Scientist: The starting design is an antibody Fv against a PAS/PAC sensor hybrid histidine kinase from Fimbriimonas ginsengisoli, possibly just one domain of it.

Target: MKVLVCHRNKAVLHMARINAEKHGVEVTVAKNGNEVLMLGRISRPDVIVLGNDLEKPSTDETVKMLKAEPTLRGVEVVITKGLLPDLFGTKKRFPFPWNKSAIS

Starting design: VH: QVQLVESGGGVVQPGRSLRLSCAASGFTFSDFAMHWVRQAPGKGLEWVAVIMRDESVKSYIESVKGRFTISRDNSKNTLYLQMNSLRVEDTAVYYCALLGGIDYNLAGNWGQGTLVTVSS VL: DVVMTQSPLSLAVTLGQPASISCRSTQSLPYLDINYQLNWFQQRPGQSPRRLIYKASNRASGVPDRFSGSESGTDFTLKISRVEAEDVGLYYCMQTVQVPYTFGQGTKVEIK

Folding the sequences together gives this model.
């Protein structure tokens, strides 16, 4: 599974990458909404995870840009509130199937 | 417009196998995760399985793990459900469904369903 | 697994009167904006389900504005402001917060 993550907090992005690799999920990190669109076109992720407080462009503007992108119509967008401590943790509260057992 | 057409249902004895197919058209099938949902006669909806755009990730409800296999052929725009070791409780109408994606005008499309009856 | 509990399971409504259906999840969802992960489906007699509401409160394309969805914490509500004859059928909430995805038990809406 491919996941693209965009969040303002760099520590959250770092932990998301470490935890995703631990569970065998391919994670790409974007710095802002423009990079989300660019990397989305290249990586063609299954899921895009956005912080709810993005700036220049905002989270809402980023979603509008994604909706206008023909190559990403099947992508699922998840908007988070605040921190992502359990996104890839043992509780596995992710809306799509992912983990080492799903890959095998 | 989006069309999902299931086939392969029928009457079988417990312990036998069936393979369901879903022909998709009116959208770029290879860009979407696809789902199977079932409904036992007179009962509610039950999500059964999902497959991502490729076959890299699959997930199932616990009661069908090890017995059912979801698969897809993107070159044929076709979704499959291989159902082995069928049980009476698997008796249901099986729907092919497009449930997700950022284009919510496409999401929420279901096929007409195909009936699977497991009885002795 | 996330359990979705619907109430009532059966609802008889006079034409032109409002109807309200509740759905409650057993889990708090601290990572996700809950508005993005709750769906309402309608199944008319003899037909396949169709989506009415996505992300708790957004009407799907072609759904009349008499249908509305709302949320408060783990509680979700589907409202029909004025029930019409074509609204007879089964209504289901579904969570897509985590696999396995789960539906409520369904609510049968009838005209009395």

How does it sit?

Colleague: Heavy CDR-H3 lies against target Leu66, Lys67 and Arg73 through Val77. Heavy CDR-H1 and CDR-H2 reach Arg44 and Asp46, while the light chain runs from Val78 toward Pro97. All structures and binding effects here are computed, not measured. Numbering is sequential along each chain; residues marked heavy or light are the antibody's, and the rest are the target's.

Scientist: Heavy Asp31 salt-bridges Arg44, heavy Ile102 nestles against Leu66, Val75 and Val77, and light Tyr31 touches Pro85 and Arg93. Would binding be better or worse after heavy p.Asp31Ser, heavy p.Ile102Phe and light p.Tyr31His?

Colleague: Far worse, by prediction, with no reliable pose. Losing the salt bridge or crowding the hydrophobic patch could be responsible.

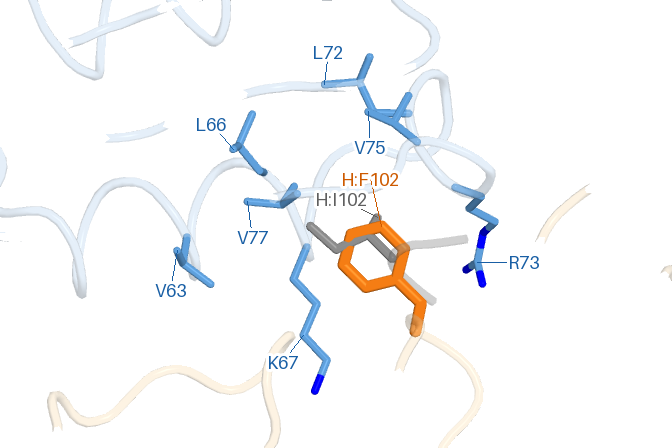
Heavy p.Ile102Phe near Leu66, Val75 and Val77, with the old side chain gray, the new orange and target residues blue. The close-ups each come from a single predicted structure, whose polar contacts are dashed; the text follows the consensus of the predictions, so the two can differ.

Scientist: Heavy Gly101's backbone hydrogen-bonds to Glu76, light Gln37 grazes Val78, and light Tyr101 holds Pro95. If the reference acquires heavy p.Gly101Phe, light p.Gln37Tyr and light p.Tyr101Leu, which way does binding move?

Colleague: Sharply downward, most likely. No convincing pose emerges; the added rings may not fit.

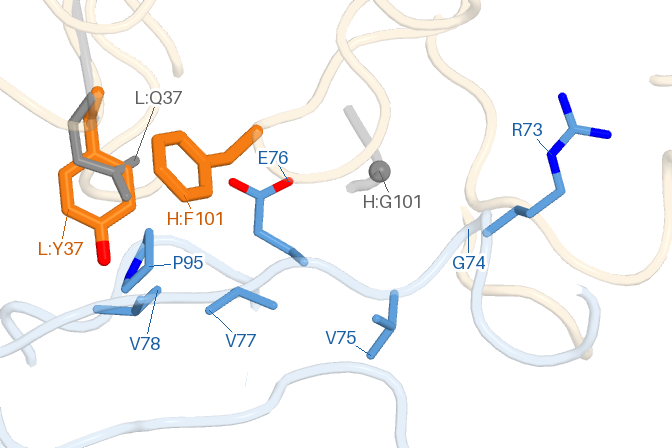
Heavy p.Gly101Phe and light p.Gln37Tyr, overlaid on the reference pose near Glu76, Val78 and Pro95.

Scientist: How do heavy p.Gly101Glu and p.Ile102Arg, at those same CDR-H3 sites, alter recognition alongside light p.Gln98Arg, whose glutamine skims Lys92 through Pro95?

Colleague: Predicted recognition worsens greatly, leaving no dependable pose. Burying charges against a largely hydrophobic patch is plausibly costly.

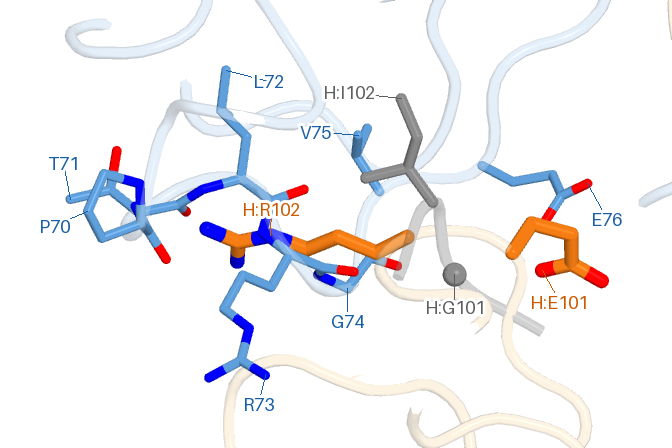
Heavy p.Ile102Arg and p.Gly101Glu, overlaid on the reference pose beside Pro70 through Glu76.

Scientist: Heavy Ala33, heavy Asp54 and light Leu29 make no lasting contacts. Does the antibody bind better with heavy p.Ala33Ser, heavy p.Asp54Ser and light p.Leu29Pro?

Colleague: Yes, it is predicted to, and this becomes the reference. Heavy Ser54 hydrogen-bonds to Asp46, which an aspartate might repel; heavy Ser33 brushes Glu76, and light Pro29 stays clear. The pose shifts, and heavy Arg53 trades its Asp46 salt bridge for contacts with Thr71 and Val75. No substitution can be credited alone.

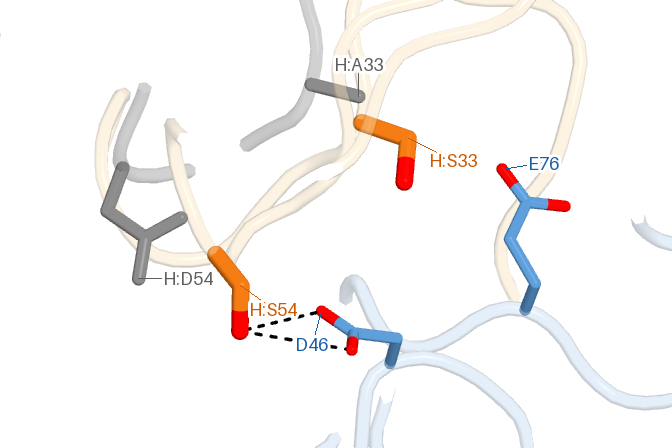
Heavy p.Asp54Ser and p.Ala33Ser with Asp46 and Glu76.

Scientist: Heavy Phe32 rests on Arg73 and Gly74, and light Tyr31 now on Leu83. Is a mutant with heavy p.Phe32Leu and light p.Tyr31Asn worse than the reference?

Colleague: Yes, it is modelled as worse. Light Asn31 makes backbone hydrogen bonds with Thr80 and Lys81, but heavy Leu32 keeps only Gly74. A flat ring probably covers Arg73 better.

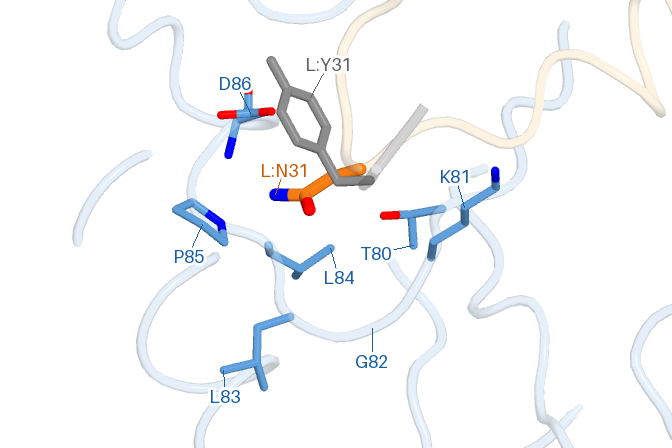
Light p.Tyr31Asn beside Thr80 through Asp86.

Scientist: Would binding be better or worse after heavy p.Asp31Glu and p.Phe32Asp, at the residues facing Arg44 and Arg73?

Colleague: Worse, the predictions suggest. The pose shifts, and heavy Glu31 keeps the Arg44 salt bridge, while heavy Asp32 merely grazes Gly74. Again I suspect the missing ring.

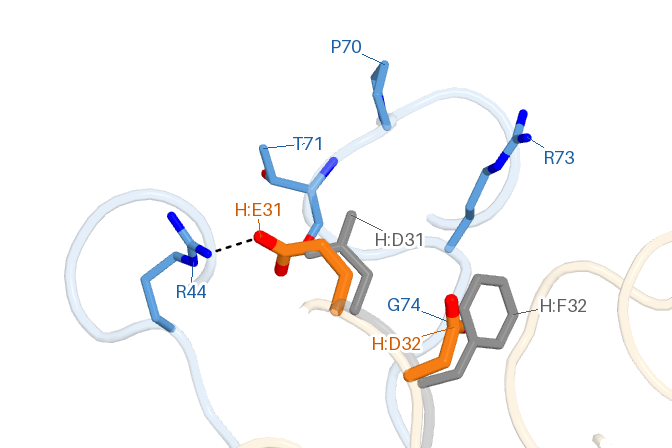
Heavy p.Asp31Glu and p.Phe32Asp near Arg44, Arg73 and Gly74.

Scientist: Heavy Arg53 hydrogen-bonds to the Pro45 and Thr71 backbones, close to positive Arg44. Heavy Gly101 skims Arg73 through Glu76, and light Leu32 is free. Where would heavy p.Arg53Lys, heavy p.Gly101Arg and light p.Leu32Glu move binding?

Colleague: Steeply downward, most likely, with no trustworthy pose. Lysine keeps the charge but may not span both backbone sites as arginine's forked tip can.

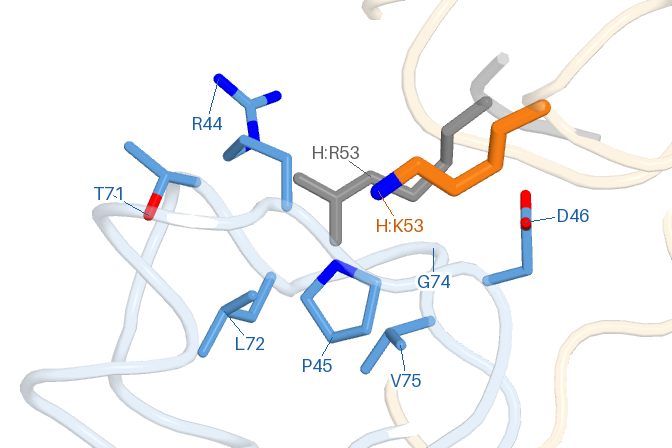
Heavy p.Arg53Lys near Arg44, Pro45 and Thr71.

Scientist: How does recognition change with heavy p.Gly101Pro, replacing that lightly touching glycine, and heavy p.Asn105Glu, whose asparagine has no stable partner?

Colleague: It is predicted to be essentially unchanged. Heavy Pro101 leans on Gly74 and heavy Glu105 only brushes Lys67 and Arg73. Heavy Ile102 loses a backbone bond to Arg73, perhaps offsetting the gains.

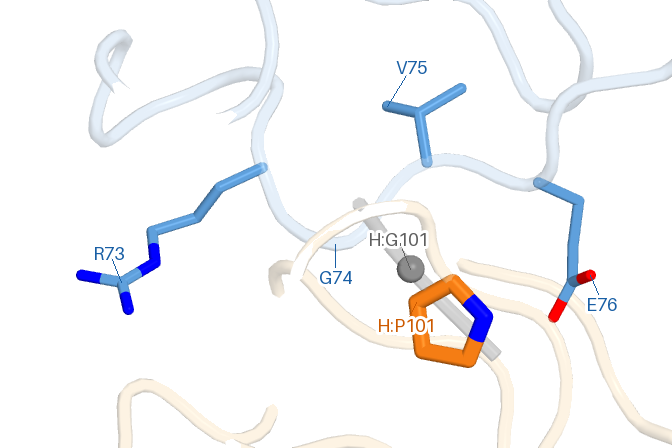
Heavy p.Gly101Pro beside Arg73 through Glu76.

Scientist: Heavy Met52 touches Asp46, heavy Ser54 hydrogen-bonds to it, and light Tyr101 grazes Glu76. Is binding better with heavy p.Met52Arg, heavy p.Ser54Ala and light p.Tyr101Ala?

Colleague: No, it is computed to be worse. Heavy Arg52 salt-bridges Glu76, but heavy Ala54 loses the Asp46 bonds, light Ala101 touches nothing, and the shifted pose separates heavy Arg53 from Thr71. Those losses seem to outweigh the new bridge.

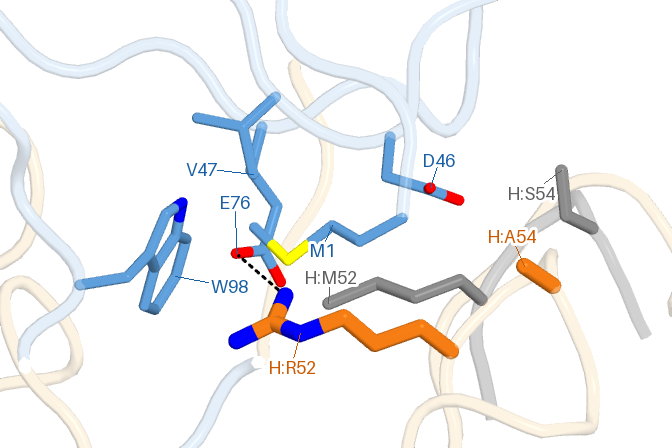
Heavy p.Met52Arg and p.Ser54Ala near Asp46 and Glu76.

Scientist: Heavy Asp31 pairs with Arg44, heavy Leu106 skims Arg73, and light Tyr31 meets Leu83. Is the heavy p.Asp31Glu, heavy p.Leu106Gln and light p.Tyr31Asp mutant worse?

Colleague: No, the predictions are comparable. Both heavy positions keep their roles, and light Asp31's backbone bond with Lys81 may compensate for the lost packing.

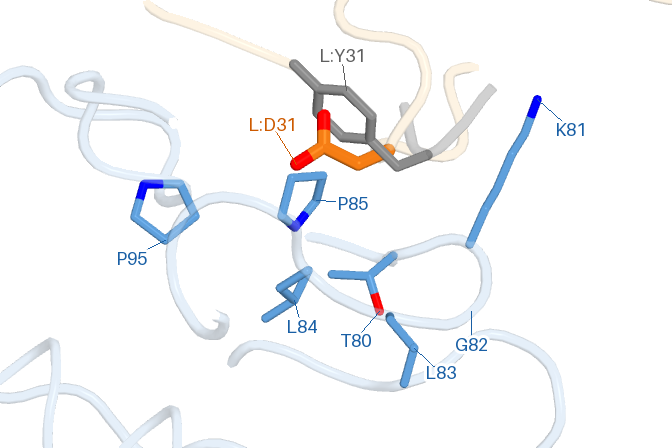
Light p.Tyr31Asp near Lys81, Leu83 and Pro85.

Scientist: Heavy Phe32 covers Arg73, heavy Arg53 links Pro45 and Thr71, and light Tyr101 hardly reaches Glu76. Better or worse after heavy p.Phe32Leu, heavy p.Arg53His and light p.Tyr101Gln?

Colleague: Much worse, apparently: the prediction finds no settled pose. Histidine probably lacks arginine's reach, and the ring on Arg73 is gone too.

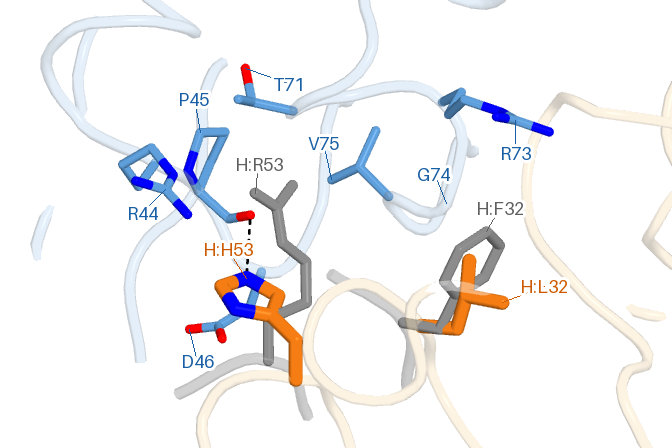
Heavy p.Arg53His and p.Phe32Leu near Pro45, Thr71 and Arg73.

Scientist: Suppose the reference acquires heavy p.Arg53Glu beside Arg44, light p.Tyr31Trp at the Leu83 contact, and light p.Leu32Arg at a free position. Which way does binding go?

Colleague: Far downward, most likely, without a credible pose. Glutamate might suit Arg44, but it cannot donate hydrogen bonds to backbone carbonyls, and Asp46 is nearby.

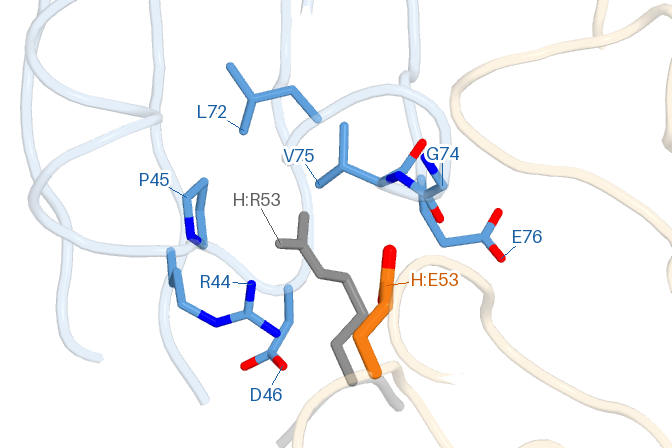
Heavy p.Arg53Glu, overlaid on the reference pose near Arg44, Pro45 and Asp46.

Scientist: Heavy Gly101 still only skims the target, and heavy Asn105 is unpartnered. How do heavy p.Gly101Asn and p.Asn105Asp alter recognition?

Colleague: Predicted recognition improves, and both are carried forward. Heavy Asn101 packs against Val77 and hydrogen-bonds to its backbone, while heavy Asp105 salt-bridges Lys67. Together they apparently outweigh CDR-H3's lost backbone bonds to Arg73.

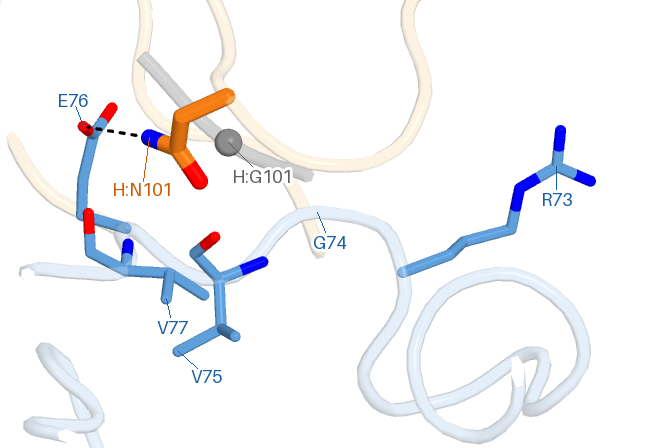
Heavy p.Gly101Asn beside Arg73 through Val77.

Scientist: Heavy Ser30's backbone bonds to Arg44, and heavy Ser33 now hydrogen-bonds to Glu76. Does the antibody bind better with heavy p.Ser30Asp and p.Ser33Tyr?

Colleague: No, it is predicted to bind far worse, with no clear pose. Tyrosine may be too large for the space beside Glu76.

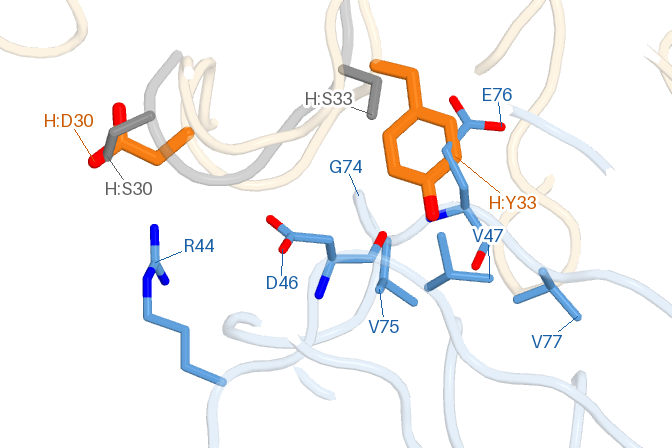
Heavy p.Ser33Tyr and p.Ser30Asp, overlaid on the reference pose near Arg44 and Glu76.

Scientist: Heavy Asn101 holds Val77, while light Val97 has no regular contact. Is a mutant with heavy p.Asn101Asp and light p.Val97Trp worse?

Colleague: Yes, far worse in the prediction, and its pose is uncertain. Aspartate loses the amide donor and puts negative charge near Glu76, though tryptophan's bulk could also be responsible.

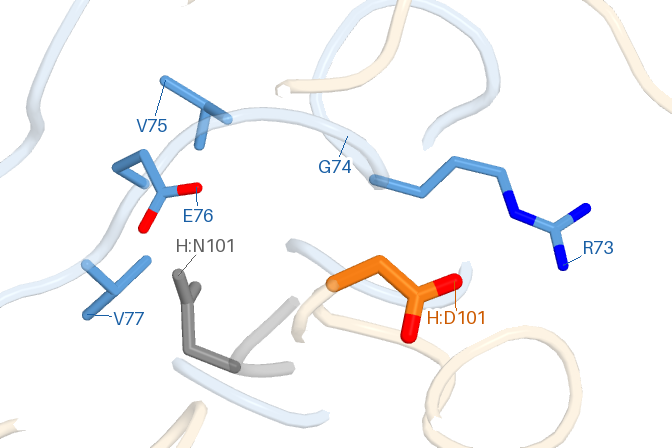
Heavy p.Asn101Asp, overlaid on the reference pose near Glu76 and Val77.

Scientist: Heavy Asp31 pairs with Arg44; heavy Ile102 touches Val63, Leu66, Arg73 and Val77; light Tyr101 bonds to Glu76 and meets Phe96. Better or worse after heavy p.Asp31Glu, heavy p.Ile102Val and light p.Tyr101Val?

Colleague: Better, by prediction, so this is the new reference. Heavy Glu31 keeps its bridge and adds Thr71, heavy Val102 trades Val63 for Lys67 and Val75, and light Val101 retains Phe96. The smaller side chains may seat more snugly, although their shares are unknown.

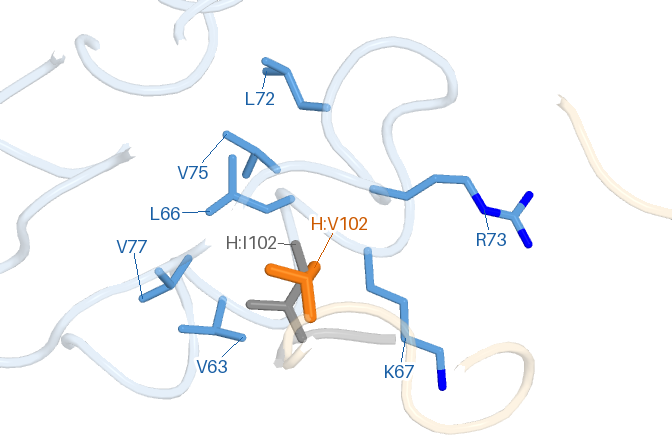
Heavy p.Ile102Val among Leu66, Lys67, Arg73, Val75 and Val77.

Scientist: Light Tyr31 now engages Lys81, Pro85, Leu87 and Arg93; light Tyr36 covers Val63, Val77 and Ile79; light Pro100 grazes Arg93. Where would light p.Tyr31His, p.Tyr36Leu and p.Pro100Gly move binding?

Colleague: Probably nowhere; the prediction stays about flat. Yet the pose shifts and none of the new residues holds a contact, so the contacts don't explain this result.

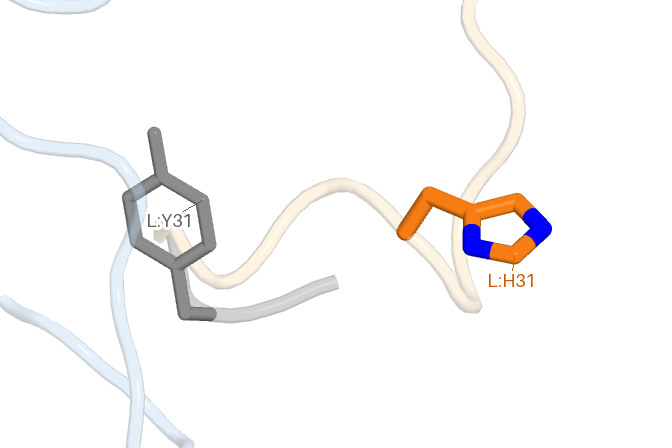
Light p.Tyr31His, with the old binder overlaid on the new pose and no target residue close enough to draw.

Scientist: Heavy Ser30 skims Arg44, heavy Glu31 engages Arg44 and Thr71, and light Leu32 rests on Pro95. How do heavy p.Ser30Asp, heavy p.Glu31Asp and light p.Leu32Ile alter recognition?

Colleague: Predicted recognition worsens. Heavy Asp30's backbone bonds to Arg44 and heavy Asp31 keeps both partners, but light Ile32 switches to Val78 and light Tyr31 loses Pro85. That rearrangement may be the cost.

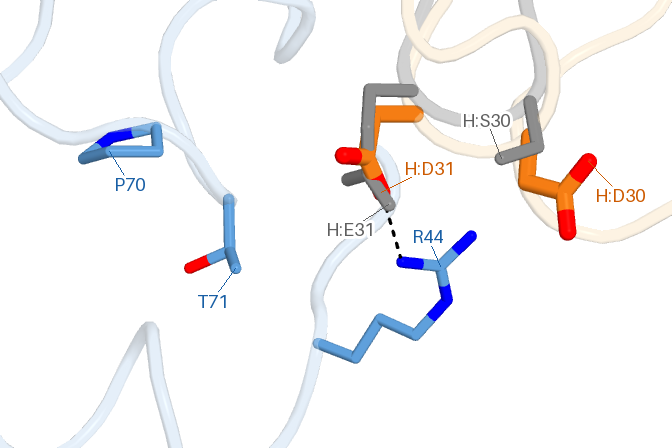
Heavy p.Glu31Asp and p.Ser30Asp near Arg44 and Thr71.

Scientist: Which design comes out best overall?

Colleague: The one carrying heavy p.Asp31Glu, p.Ala33Ser, p.Asp54Ser, p.Gly101Asn, p.Ile102Val and p.Asn105Asp, with light p.Leu29Pro and p.Tyr101Val. It is predicted to bind far better than the start, with moderate confidence in its interface.

Final design: VH: QVQLVESGGGVVQPGRSLRLSCAASGFTFSEFSMHWVRQAPGKGLEWVAVIMRSESVKSYIESVKGRFTISRDNSKNTLYLQMNSLRVEDTAVYYCALLGNVDYDLAGNWGQGTLVTVSS VL: DVVMTQSPLSLAVTLGQPASISCRSTQSPPYLDINYQLNWFQQRPGQSPRRLIYKASNRASGVPDRFSGSESGTDFTLKISRVEAEDVGLYYCMQTVQVPVTFGQGTKVEIK

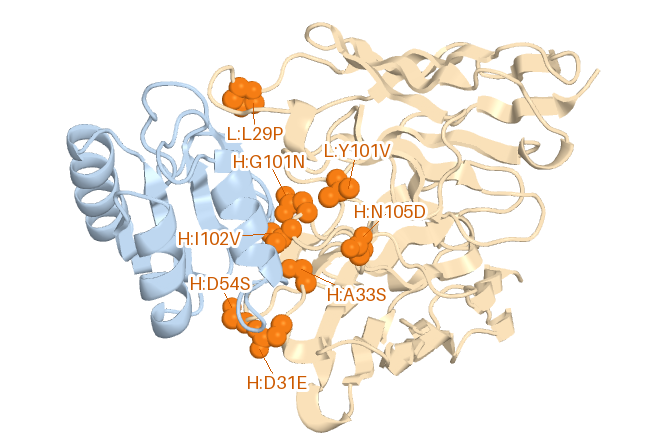
The final complex, with the target pale blue, the binder pale orange and side chains differing from the start as orange spheres.

Scientist: What does this target want from a binder?

Colleague: The predictions favor a compact hydrophobic residue at heavy 102, against Leu66, Val75 and Val77, beside a neutral amide at heavy 101. They favor acids at heavy 31, 103 and 105 for Arg44, Arg73 and Lys67, and serines at heavy 33 and 54 for Glu76 and Asp46. Heavy Phe32 and heavy Arg53 look worth keeping, since every mutant replacing either fares worse. The light chain supplies packing around Ile79 and Pro95 through Pro97, with valine at light 101, and its tyrosines at 31 and 36 appear more negotiable.

The predictions disfavor bulky or charged residues at heavy 101 and 102, and a large ring at heavy 33. Because substitutions always come in groups, each preference remains an inference.